# Side-chain requirements at a minibinder interface with SsgB

The site on SsgB, a sporulation-specific cell division protein from Kitasatospora, posed a problem of mixed chemistry. Aromatic side chains and backbone hydrogen-bonding groups lay along its strands and loops, while a neighboring helical surface presented leucine and isoleucine, with acidic residues scattered around both. A binder had to cover the nonpolar surface without leaving polar groups buried and unpaired.

Target sequence: MPGFTALDTTARLPYSSHPHLPVRAQFRFDAELPYGVCLVLGPDGVEDGAVTWYFARELLNDGCYGPAGQGDVRVAPGRRGEIRVTLCSRTDQAVLSLPAADVVAFLHDSYVLVPPGTESDWLDLDAALARITA

Starting minibinder, 68 residues: MKIFLSLEEGFIQLDGKTVRAYILAIFDKNGSVIQSFSIPADDDDTEDDVKRKKQILAERVREYVKNN

This is the structural model for those sequences.
């Protein structure tokens, strides 16, 4: 049984120097670490320097319907059909615009694997660590 | 405990020097690092050395999770 799903999407950085340039992005979900999601930015546009962000699945979901998050990752509805993701590091901030349909589809796929509220039934720390450290 | 993990190669400060390291980090729900464990990555590490170092980091995470 595959306990993993991923969805390729396209982001824009509306406050960057190239606000219309599409940037490749990917959401990832691992049922063995069922509370969180991973967002990978720029696999092609930012080669070996691809930036990964880990945060709660609940935060991503809540952000689809109103501003969510109080830390380094914040998610909110954007313009019609878009989700805004704000990523803060110590020295910088990036605002992403992503198609809402892709975010909702990814969340749905993750919910098929691990329904909300059942995460504790799926958590397998040893398996997840073995995979990460392979 | 809700678990948000990553393992990446990066750089750390060790005795005033920037050295390459394997870094296993635990994040909170908002994506902020709440705990990290690192071990220097040496240029002459064999595949077995790399695996051993990563297993050391995994064990430190297991201990951290057990204590929380």
């Amino acid at each position: 049984m595959p306990g993993f799903t991923a969805l390729d999407t396209t982001a824009r950085l509306p406050y960057s120097s190239h606000p219309h340039l599409p940037v490749r992005a990917q959401f990832r979900f691992d049922a063995e670490l069922p509370y969180g999601v991973c967002l990978v930015l720029g696999p092609d546009g930012v080669e070996d320097g691809a930036v990964t962000w880990y945060f709660a699945r609940e935060l991503l979901n809540d952000g689809c319907y109103g501003p969510a998050g109080q830390g380094d990752v914040r998610v909110a509805p954007g313009r019609r059909g878009e989700i805004r993701v704000t990523l803060c590091s110590r020295t910088d901030q990036a605002v992403l615009s992503l198609p809402a349909a892709d975010v909702v589809a990814f969340l749905h796929d993750s919910y098929v694997l691990v329904p909300p509220g059942t995460e504790s039934d799926w958590l397998d720390l040893d398996a997840a660590l073995a995979r990460i450290t392979a | 405990m809700k678990i948000f993990l990553s393992l990446e190669e990066g750089f750390i400060q060790l005795d005033g020097k920037t050295v390459r390291a394997y870094i296993l980090a635990i994040f909170d729900k908002n994506g902020s690092v709440i705990q990290s464990f690192s071990i220097p990555a040496d240029d002459d590490d064999t595949e077995d050395d790399v695996k051993r170092k990563k297993q050391i980091l995994a064990e430190r995470v297991r201990e951290y999770v057990k204590n929380n």

All complexes were modeled, and the binding outcomes were predictions drawn from those models rather than measurements.

In the starting model, the binder's first strand ran across the target, touching Y35 and Y54 as well as the helical residues L125, L129 and I132. The loop after its second strand formed backbone hydrogen bonds with target A56, D72 and V73, and its helix lay against the target helix. Each design was made from, and compared with, the best binder up to that point, termed the reference. All mutations were in the binder.

## The first strand and the binder loops

F4L seemed to hurt predicted binding. Binder F4 had rested against target Y35, G36, F55 and A56, whereas the leucine variant could not be placed reliably on the target. Leucine is also hydrophobic, but it probably lacked the breadth of an aromatic ring for covering this patch. The starting design remained the reference.

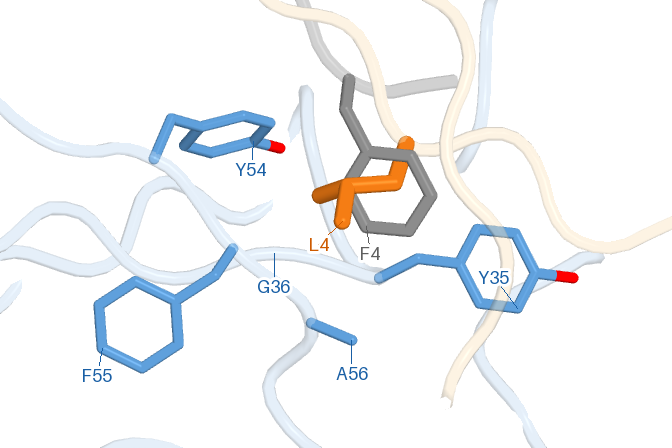
F4L beside target Y35, G36, Y54, F55 and A56, with the old side chain in gray, the new one in orange and target residues in blue. The close-ups each come from a single predicted structure, whose polar contacts are dashed; the discussion ignores those that don't recur across predictions.

The binder with N30H was a weaker predicted hit than the reference. Binder N30, in the loop after the second strand, had lain against target G71, hydrogen-bonded to the Q70 backbone and paired its own backbone with D72 and V73. The histidine variant had no well-defined binding position, possibly because the bulkier ring did not suit so close an approach between backbones. N30 was kept.

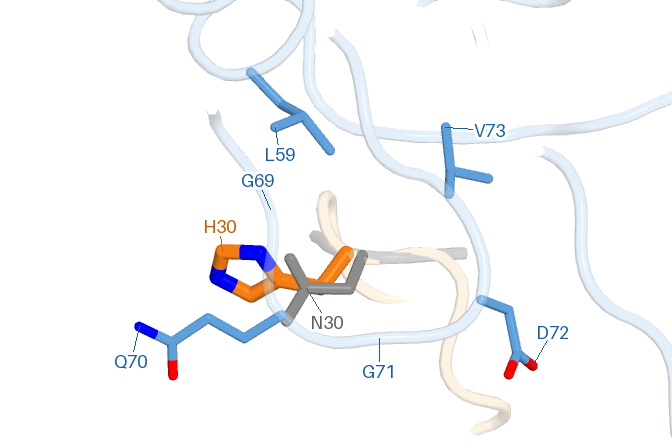
N30H, with the variant superimposed on the earlier pose, beside target L59, G69, Q70, G71, D72 and V73.

According to the prediction, L5S weakened binding. Binder L5, on the first strand, had bridged target L33 in a loop and L129 in the helix. Serine gave no dependable complex, consistent with a small polar group failing to fill the space between these leucines. The mutation was dropped.

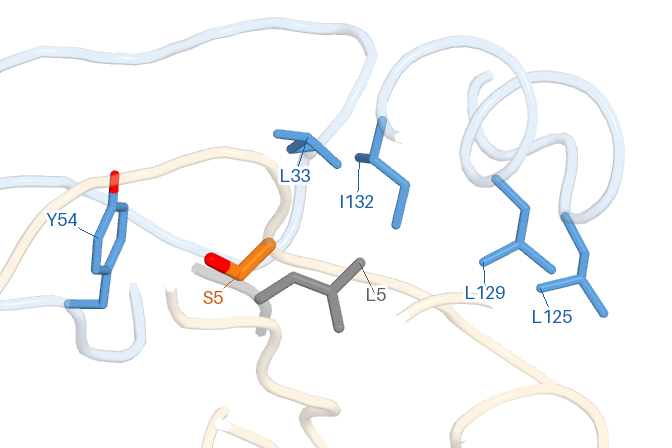
L5S with target L33, Y54, L125, L129 and I132.

E8M likely made a poorer binder than the reference, as modeled. Binder E8, further along the same strand, had hydrogen-bonded to target T52. Methionine is a poor substitute for a carboxylate in that role, although the variant's placement was too uncertain to confirm this explanation. E8 stayed.

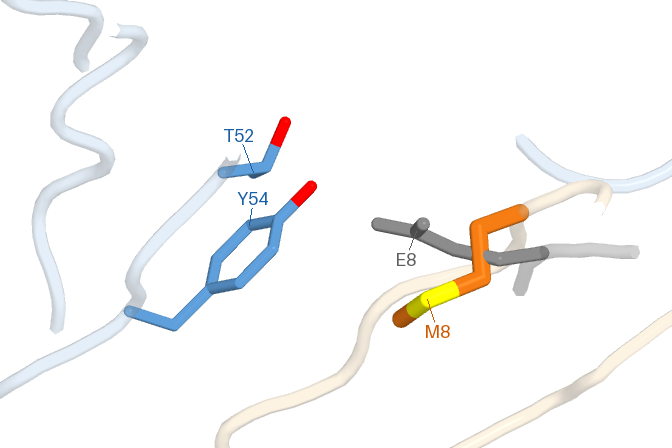
E8M with target T52 and Y54.

D43E appeared to have no effect on computed binding. Neither aspartate nor glutamate at this binder loop position made a persistent contact with the target, so lengthening the side chain at constant charge presumably left the interface alone. The reference was unchanged.

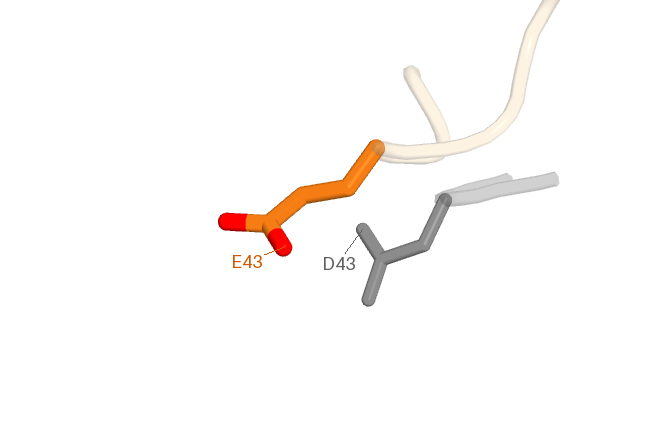
D43E, with no target residue near enough to be drawn.

With I3M, binding was expected to decrease relative to the reference. Binder I3, on the first strand, had sat against target L123 and L125, and the methionine variant did not settle into a reliable pose. Isoleucine's branched side chain favors strand geometry, and flexible methionine may have offered less support. I3 was retained.

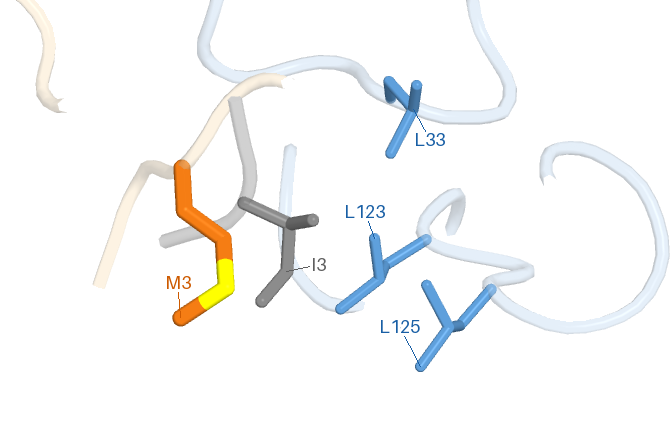
I3M, with the variant superimposed on the earlier pose, beside target L33, L123 and L125.

## The second strand and the amino terminus

F27Y seemed to help predicted binding. Both rings, on the binder's second strand, lay against target Y54. Tyrosine preserved the aromatic contact and added a hydroxyl, but no new interaction appeared that would explain the gain. This design became the reference.

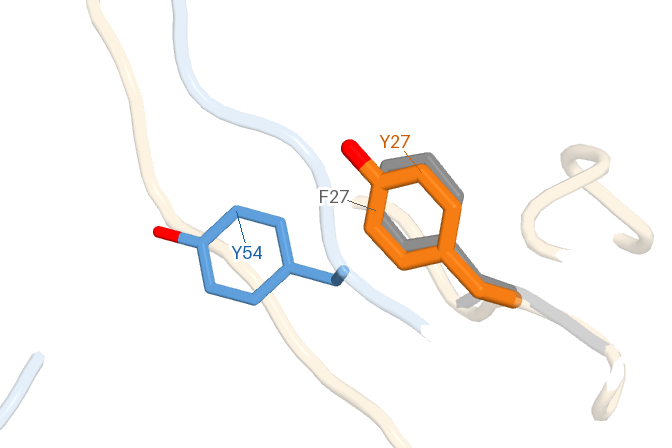
F27Y beside target Y54.

The binder with K2W was a far stronger predicted hit than the reference. Binder K2, just ahead of the first strand, had contacted target Y35 and formed a salt bridge with E58. Tryptophan instead lay against target L33, L123 and L125.

Its neighbors also changed partners. Binder I3 left target L33 and L123 for Y35 and F55, while binder F4 exchanged target Y35 for L33. Covering the leucine cluster with a large ring, together with this rearrangement, apparently outweighed the lost salt bridge. K2W joined F27Y in the reference.

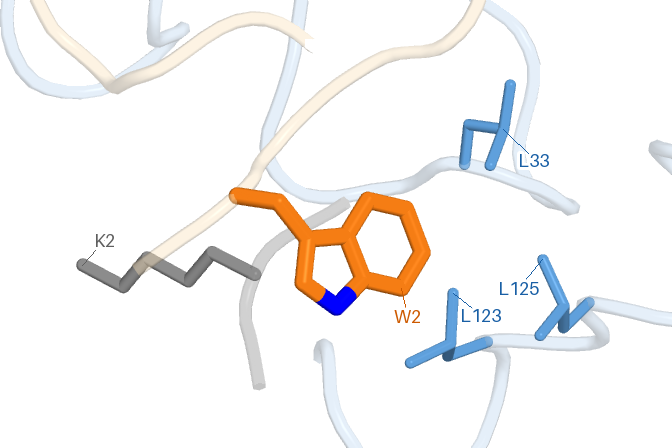
K2W, with the old binder superimposed on the new pose, beside target L33, L123 and L125.

## The first strand between target sheet and helix

The combination of F4Y, E8S and S32N was predicted to make binding far weaker. Binder Y4 kept the contacts with target G36 and Y54 and gained F55 and A56, but lost L33. Binder E8 had hydrogen-bonded to target Y54 in this reference, whereas S8 found no lasting partner. In the binder loop, S32 had hydrogen-bonded to target D72, which N32 only grazed.

Elsewhere, binder W2 lost target L33, binder I3 lost target F55, and binder N30 lost its bond to the target Q70 backbone. The loosening was widespread and could not be assigned to any single mutation. None was carried forward from this design.

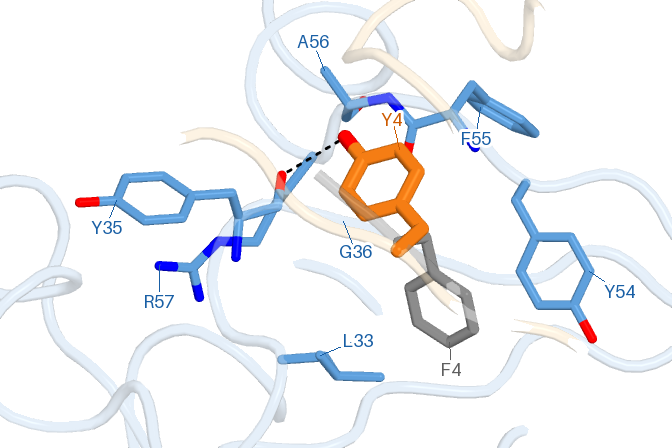
F4Y with target L33, Y35, G36, Y54, F55, A56 and R57.

L5F likely produced a far poorer binder than the reference, by this computation. Leucine had spanned target L33 and L129, whereas phenylalanine lay wholly on the target helix, against L125, A128, L129 and I132. Binder S6 lost contact with target Y54, and binder N30 lost its hydrogen bonds to the backbone of target Q70 and D72. The larger ring may have been accommodated at the expense of the other side of the interface. L5 was kept.

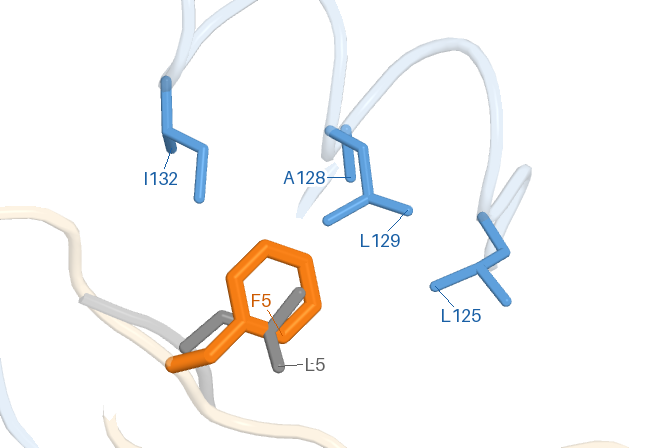
L5F, with the old binder superimposed on the new pose, beside target L125, A128, L129 and I132.

Together, W2F, F4Y and K29G appeared to improve predicted binding. Binder F2 only brushed target L33, L123 and L125, which tryptophan had covered. Binder Y4 retained the contacts of F4 with target L33, G36 and Y54 and added a hydrogen bond to target D30. In the binder loop, G29 preserved the backbone hydrogen bond to target A56, which needed no side chain.

The new tyrosine bond or the conformational freedom of glycine could have contributed, but no design separated these mutations. F4Y had also been part of the earlier unfavorable combination, without the bond to target D30, so its contacts depended on context. All three mutations entered the reference.

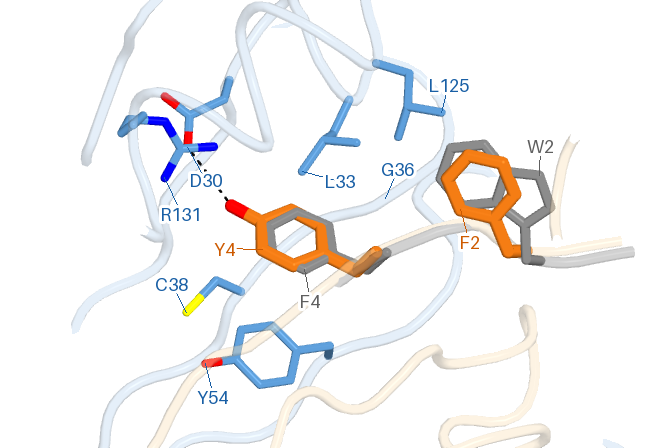
F4Y and W2F with target D30, L33, G36, C38, Y54, L125 and R131.

## Around target Y54 and D72

With S32D, binding was expected to stay level with the reference. Binder S32 had hydrogen-bonded to target D72. Aspartate bonded to that residue's backbone but brought a negative charge close to its carboxylate, while binder N30 gained a contact with target Q70. Attraction and repulsion may have roughly canceled, and serine was retained.

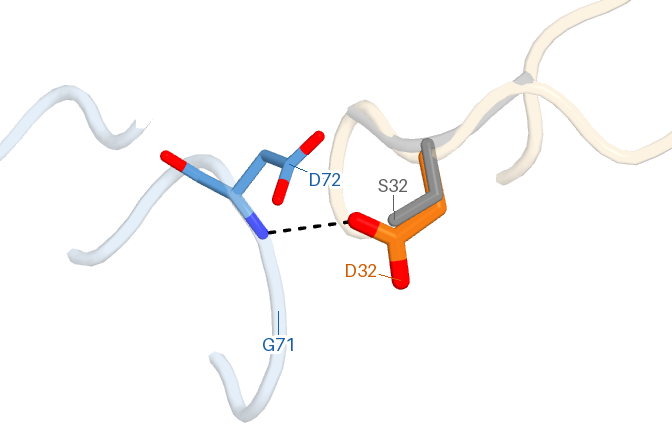
S32D beside target G71 and D72.

S6L seemed to hurt predicted binding severely. Both serine and leucine at this first-strand position touched target Y54. Binder F2 gained contact with target L123, but binder Y4 lost target G36 and binder L24 lost target I132. Leucine probably needed more room against the target ring, shifting the strands, and it was not adopted.

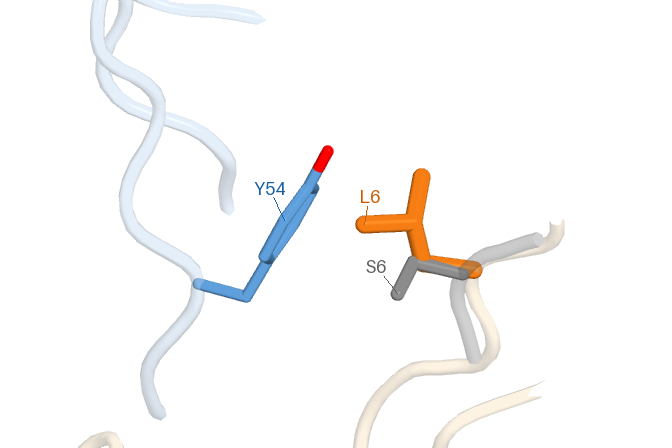
S6L beside target Y54.

The binder with D28F was a far weaker predicted hit than the reference. Binder D28, in the loop after the second strand, had made only glancing contact with target Y54 and F55. Phenylalanine merely skimmed Y54, and the hydrogen bond between binder S32 and target D72 disappeared. The direct contacts explained little of so large a decline, although aspartate may have helped to shape the loop. D28 stayed.

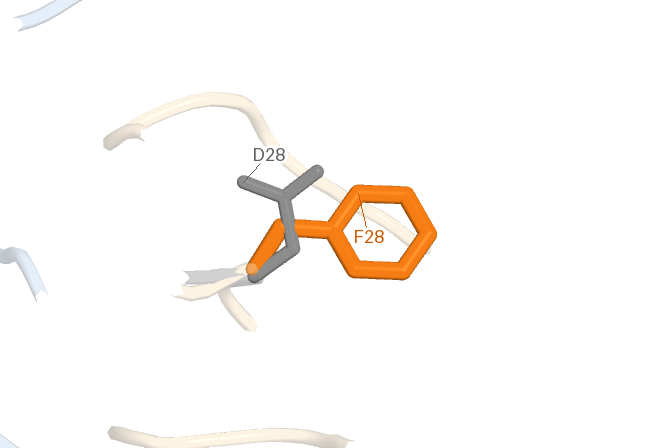
D28F, with no target residue close enough to be shown.

On this prediction, G31W made binding far weaker. Binder G31, in the same loop, had lain lightly against target Y54, F55, D72 and V73. Tryptophan engaged target W53 and Y54, and binder F2 gained target L33 and L123. However, binder Y4 lost target L33 and G36, and binder S6 lost target Y54. The added bulk plausibly displaced the first strand or distorted a turn suited to glycine. The reference was unchanged.

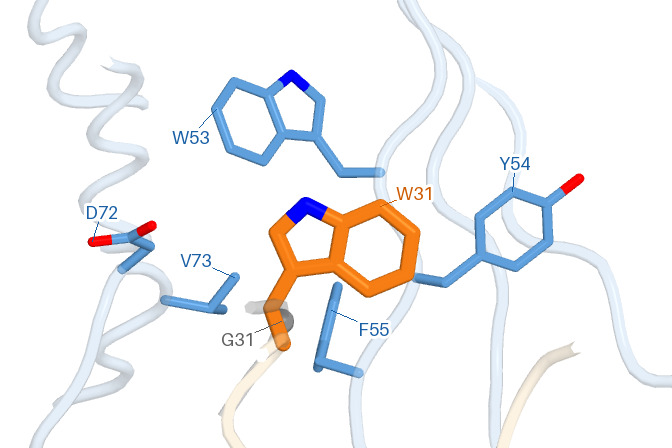
G31W with target W53, Y54, F55, D72 and V73.

## The face of the target helix

L5F, now in the reference carrying F2, Y4 and G29, was modeled as a likely far poorer binder. Phenylalanine kept leucine's contacts with target L33 and L129 and added L125 and I132. Meanwhile, binder L7 lost target T133, binder L24 lost target I132, and binder Q55 lost its hydrogen bond to target T133. In both backgrounds, wider contact at position 5 came with losses elsewhere, suggesting that the ring acted as a wedge. Leucine was retained.

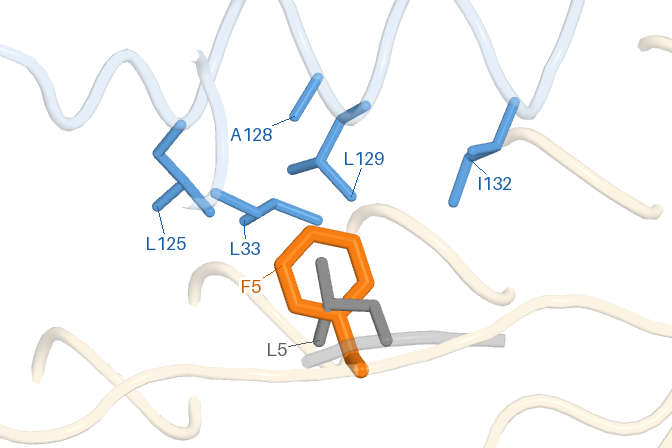
L5F with target L33, L125, A128, L129 and I132.

## The interface as a whole

The best design carried K2F (by way of tryptophan), F4Y, F27Y and K29G. Its predicted binding was far better than that of the starting design, and its interface was modeled with confidence.

Final sequence: MFIYLSLEEGFIQLDGKTVRAYILAIYDGNGSVIQSFSIPADDDDTEDDVKRKKQILAERVREYVKNN

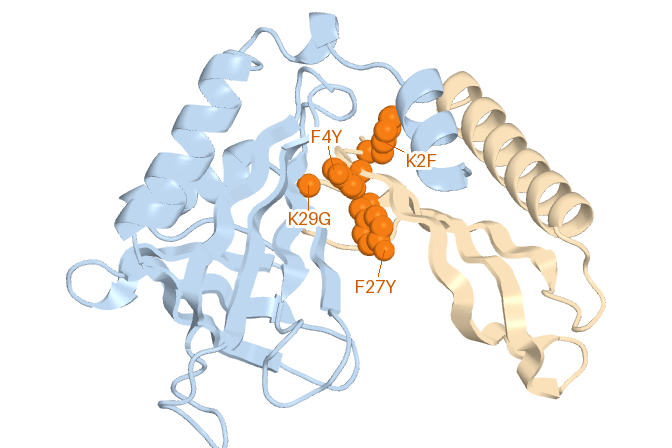
The final complex, with the target in pale blue, the binder in pale orange and the side chains that differ from the start as orange spheres.

The predictions favored an interface carried by the binder's first strand. They preferred isoleucine to methionine at position 3 and an aromatic ring at position 4, where tyrosine could reach target D30. Position 5 suited leucine between target L33 and L129, and position 6 suited the small serine against target Y54. Both designs that replaced binder E8 fared worse. At position 2, tryptophan was strongly favored over lysine, although the best design held a phenylalanine that touched the target only lightly.

Beyond that strand, the models favored binder Y27 against target Y54 and a compact loop, with D28, N30 and G31 preserved and backbone hydrogen bonds to target A56, D72 and V73. Binder position 32 accepted serine or aspartate. Binder A58, V61 and V65 covered the leucines of the target helix, and binder R62 formed a salt bridge with target D126, but these positions were never varied.

Overall, the predictions favored keeping the ring at binder position 4 and the hydrophobic side chain at position 5, while avoiding added bulk at positions 5, 6, 28 and 31, where larger nonpolar residues cost contacts elsewhere in the interface.